A single tryptophan sits among the loops that form this binding site on a PhiE125 gp8 family phage protein from Aureimonas. Our binder is a 63-residue minibinder with three helices. All structures here are computed, as is every verdict on whether a mutation helps, hurts or leaves binding alone.

Target: MLTIVTPATSKALTTVDAVRGELGLDAADGLLSEFILRASAMVESLCGRSFARERVRETIRARLSGGPILPRRWPVAAIVALTIDGKAVDPVDVSFDEGTFERAGGWGREAVITYDAGYVLPGSAGRTLPYDIERVVVELVKTDWHNRDRDTTIRSHDVDGVASVTYFGSAATFDIITAPLAPYRLPVAL

Starting binder: SIRDIVIKIIQKNRSSDSIKDDDDEYDKAEKIKEEIKEKLGLNDEQAESVFFQAKDIYEDLRK

That tryptophan is the target's W74. Each candidate is made from, and compared with, the best design so far, called the reference. Mutations are always in the binder.

Problem: What does R3L+E45N+D56Q do to the starting design?

Solution: The ranking hardly moves, so the reference stays. In helix 1, L3 still rests against the target's W74 but lacks the arginine's hydrogen bond to the P71 backbone. In helix 3, Q56 gives up a salt bridge to the target's R72, and position 45 remains peripheral. Both polar links seem dispensable here.

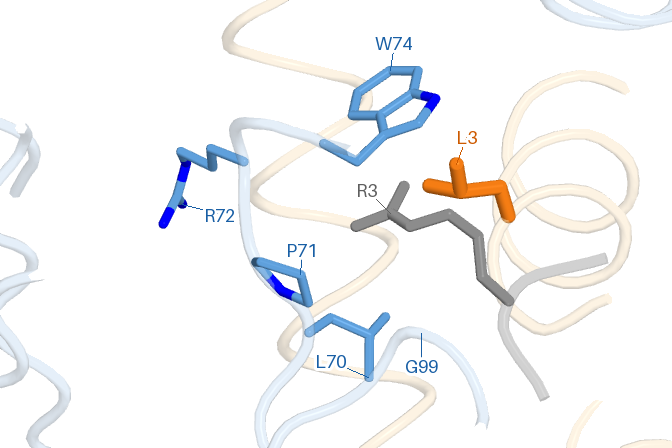
R3L near the target's P71 and W74, with the old side chain gray, the new one orange and target residues blue. Only one of the repeated predictions is pictured each time, with dashes for its possible hydrogen bonds; a bond that most other predictions lack is treated as absent in the text.

Problem: How does I2K+L61A fare?

Solution: It ranks far better and becomes the reference. K2 keeps the backbone hydrogen bond to the target's E98 and trades packing on T100 for a salt bridge with E102. Near the end of helix 3, A61 largely withdraws from the target's W74 and L186. A positive charge plausibly suits the two glutamates, though either mutation could be responsible.

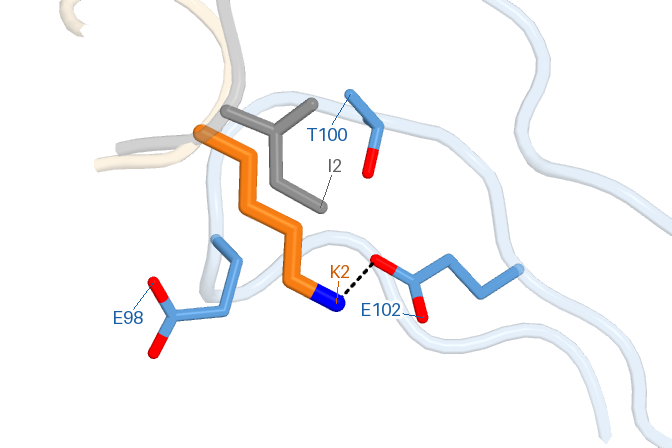
I2K with the target's E98, T100 and E102.

Problem: What happens with A54E+I57V, both in helix 3?

Solution: This pair is expected to reduce affinity and is dropped. The shorter V57 holds on to the target's R72 but loses L70 and L186. Meanwhile, E54 presses a charged side chain against L70, probably a poor partner for a leucine.

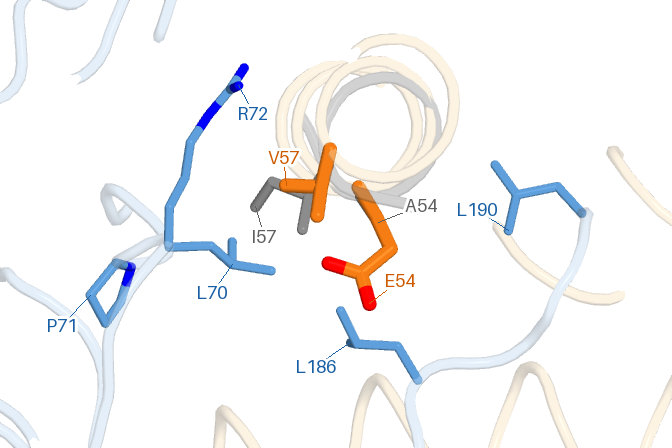
I57V and A54E near the target's L70, R72 and L186.

Problem: And Q53E+K55A+R62Q, along the same helix?

Solution: The candidate ranks far worse. Q53 hydrogen-bonds to the target backbone at P68 and L70, whereas E53 keeps only the L70 bond, perhaps because glutamate lacks the amide's hydrogen donor. A55 lets go of the target's L190, Q62 makes no lasting contact, and the binder's D56 loses its salt bridge.

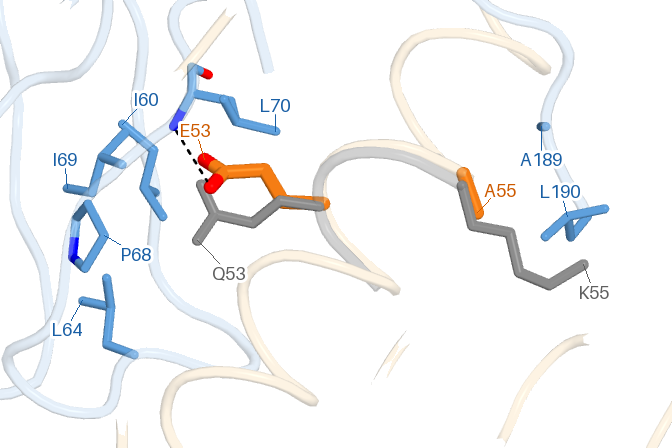
Q53E and K55A with the target's P68, I69, L70 and L190.

Problem: Where does I10F+K28R+Y58F land?

Solution: Predicted affinity rises, giving a new reference. F10 keeps the isoleucine's partners, target P187 and L190, and F58 keeps the tyrosine's, L186 and P187. From helix 2, R28 just grazes L190, which also gains contacts from the binder's I32 and F51. A snugger nonpolar fit around the target's tail is a reasonable guess.

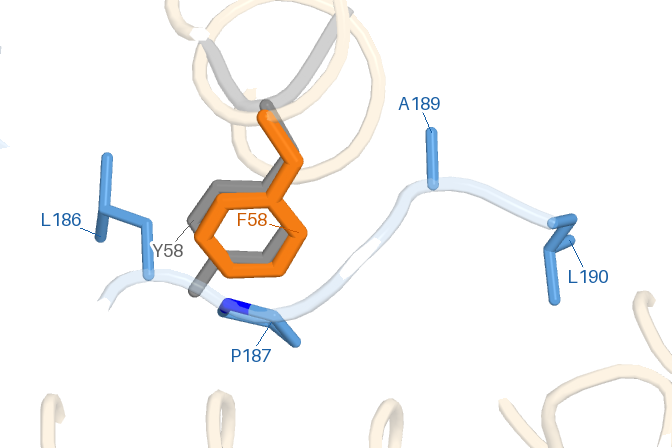
Y58F beside the target's L186 and P187.

Problem: What follows from K2I+R28A+A54H?

Solution: A large drop in affinity is expected. I2 returns to the target's T100 and forfeits the E102 salt bridge. A28 packs against L190, and H54 reaches L186, P187 and A189, hydrogen-bonding to the P187 backbone, yet these additions fail to compensate. The result fits a useful K2, though the bulkier H54 may also be to blame.

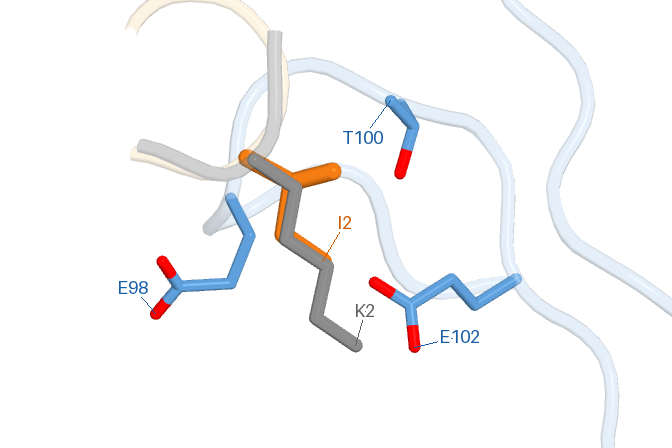
K2I with the target's E98, T100 and E102.

Problem: How does Q46T+I57V+E59S compare?

Solution: It ranks worse than the reference. T46 loses the glutamine's hydrogen bond to the target's S65 backbone, V57 again falls short of L70, and S59 only brushes A189. Shortening the side chains at 46 and 57 probably loosens the hold on this target loop.

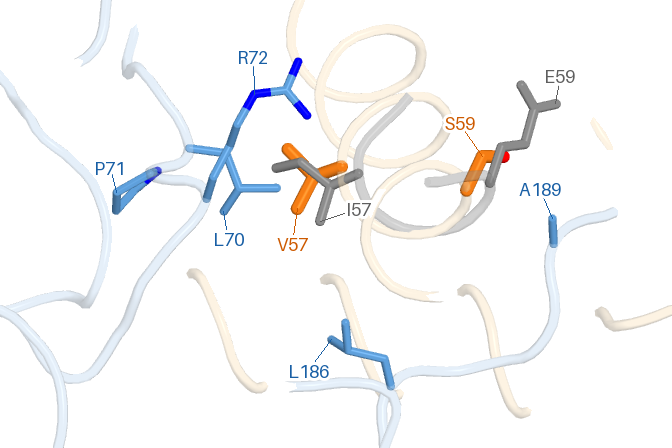
I57V and E59S near the target's L70, R72 and A189.

Problem: What about V50Q+F51M+E59V?

Solution: Together they are expected to reduce affinity. Q50 adds a hydrogen bond to the target's P68 backbone, but M51 abandons L190, and V59 scarcely meets A189. Losing the aromatic ring's packing may cost more than the new bond returns.

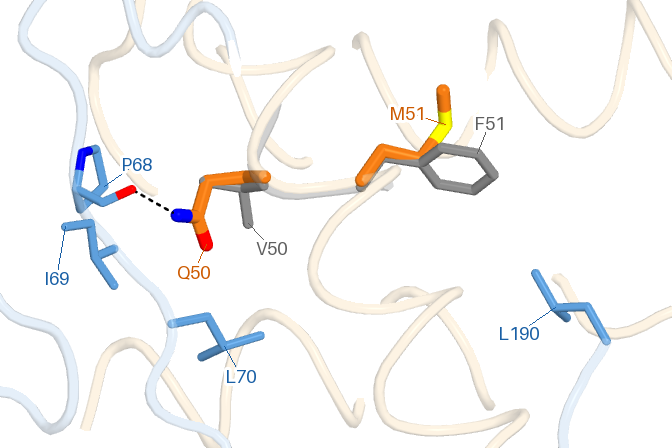
V50Q and F51M with the target's P68 and L190.

Problem: What comes of S16K+Q46D+K55N?

Solution: The candidate is about level with the reference, which stands. D46 replaces the bond to the target's S65 backbone with bonds to S65 itself and the G67 backbone. N55 finds the backbone of L190, while loop position 16 stays clear of the target. Extra hydrogen bonds bring no net gain here.

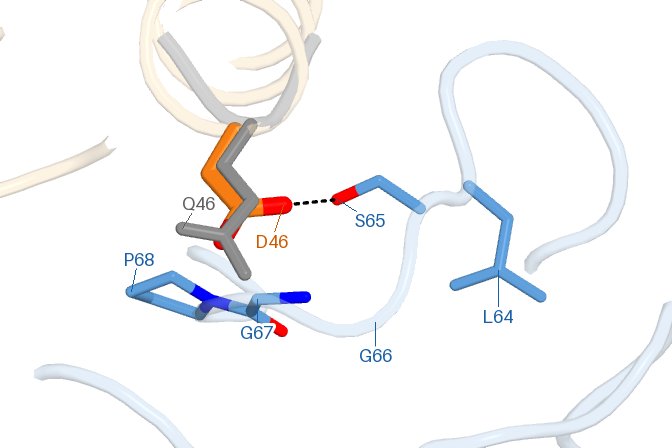
Q46D along the target's L64 to P68.

Problem: What is the effect of Q46N+I57W+R62F?

Solution: Predicted affinity is essentially unchanged, so nothing carries forward. N46 hydrogen-bonds to the target's S65. W57 extends to W74 and L186, and F62 spreads from V188 onto C47, G48, L186 and P187. Losses elsewhere, including the binder R3's hydrogen bond and I32's packing, may offset the broader coverage.

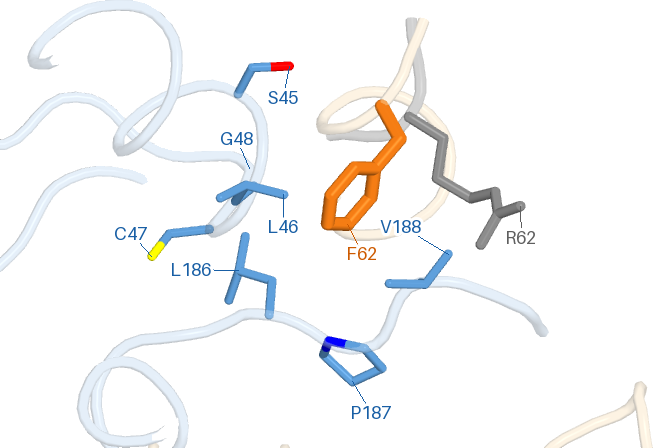
R62F among the target's C47, G48, L186, P187 and V188.

Problem: How does V6W+A54S+R62E turn out?

Solution: It ranks worse. From helix 1, W6 covers the target's P68, I69, L70 and T100, where valine barely reached L70. S54 makes only glancing contact, and E62 lies against V188 and A189. The binder's I32 and A61 lose their packing, but the contacts give no clear explanation.

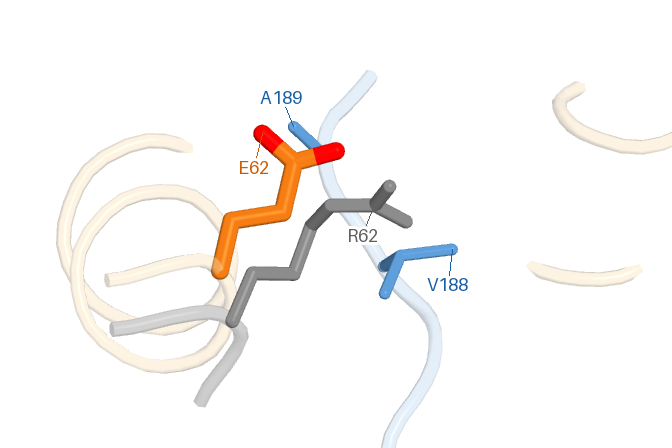
R62E beside the target's V188 and A189.

Problem: What does S1D+E45P do?

Solution: The ranking stays much the same, and so does the reference. At the binder's tip, D1 touches the target's E98 as serine did. P45 rests on S65 instead of hydrogen-bonding to it. Both positions appear forgiving.

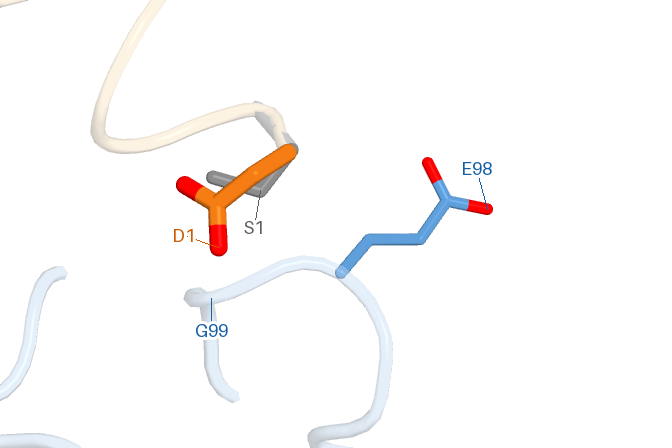
S1D near the target's E98 and G99.

Problem: And F51L+Q53T+I57Q?

Solution: This set is expected to reduce affinity sharply. L51 loses the target's L190, and T53 loses the P68 hydrogen bond, echoing earlier replacements at both positions. Q57 swaps packing on L70 for bonds to the L70 and P71 backbone, which evidently cannot rescue the combination.

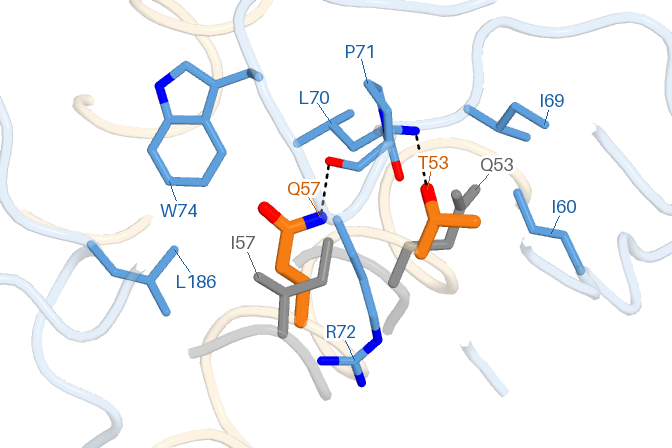
I57Q and Q53T near the target's I69, L70, P71 and R72.

Problem: How does R3W+R14N+K55N perform?

Solution: It is expected to enhance affinity and takes over as the reference. W3 preserves the bond to the target's P71 backbone while packing on L70, P71 and W74, though the binder's I57 leaves L70. N14, where arginine made only faint contact, hydrogen-bonds to the V188 and A189 backbone, and N55 to that of L190. Short amides plausibly suit this exposed backbone, although K55N also appeared in a neutral candidate.

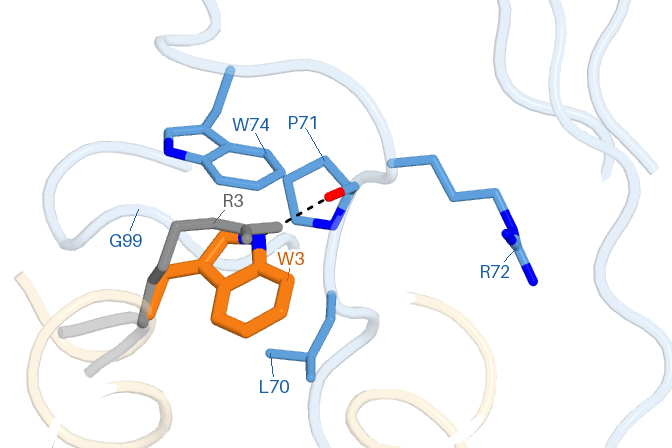
R3W with the target's L70, P71 and W74.

Problem: What changes with W3M+I7M+N43S?

Solution: Very little in the ranking, and the reference holds. M3 retains the tryptophan's packing partners and adds the target's T100, but drops the P71 hydrogen bond. M7 reaches beyond P187 to W74 and L186, possibly compensating. Loop position 43 has no steady contact either way.

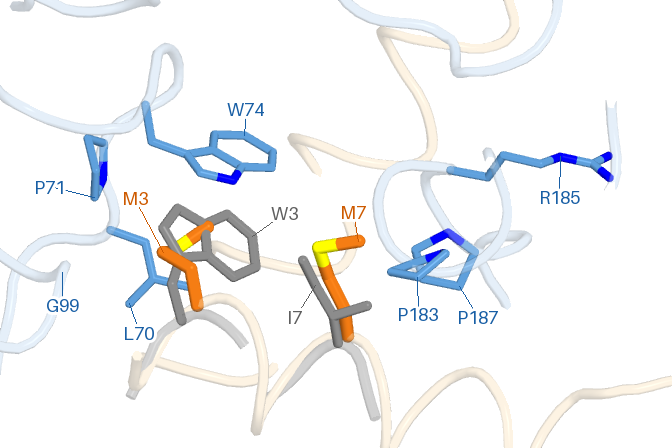
W3M and I7M near the target's L70, P71, W74 and P187.

The best design overall carries I2K+R3W+I10F+R14N+K28R+K55N+Y58F+L61A. It ranks far better than the start, with a confidently predicted interface.

Final binder: SKWDIVIKIFQKNNSSDSIKDDDDEYDRAEKIKEEIKEKLGLNDEQAESVFFQANDIFEDARK

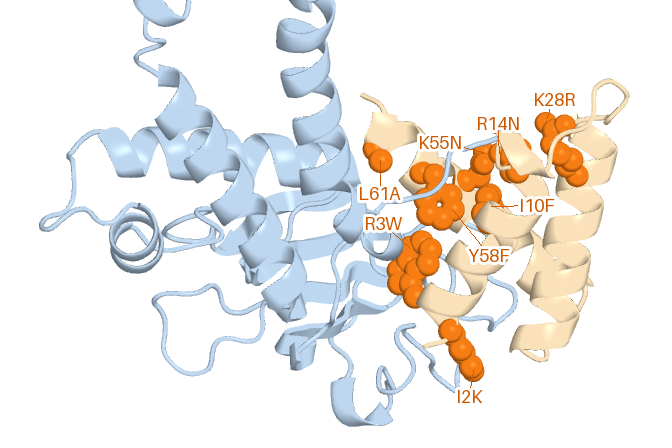
The final complex, with the target pale blue, the binder pale orange and side chains that differ from the start as orange spheres.

What does this target want? Mutations came in groups, so each preference is an inference. The predictions favor a lysine at binder position 2, facing the target's E98 and E102, and a sizeable side chain at 3 against W74. Along the target's P68 to R72 loop, they favor the binder's Q53 for backbone hydrogen bonds and a hydrophobic residue at least as large as isoleucine at 57. Position 46 accepts glutamine, asparagine or aspartate, each bonding to the target's S65.

For the target's tail, L186 to L190, the predictions favor phenylalanines at binder positions 10, 51 and 58, with asparagines at 14 and 55 to meet the backbone. They also favor alanine at 54 and 61. Avoid enlarging A54, replacing F51 or Q53, or putting valine or glutamine at 57, since every candidate that did so ranks worse.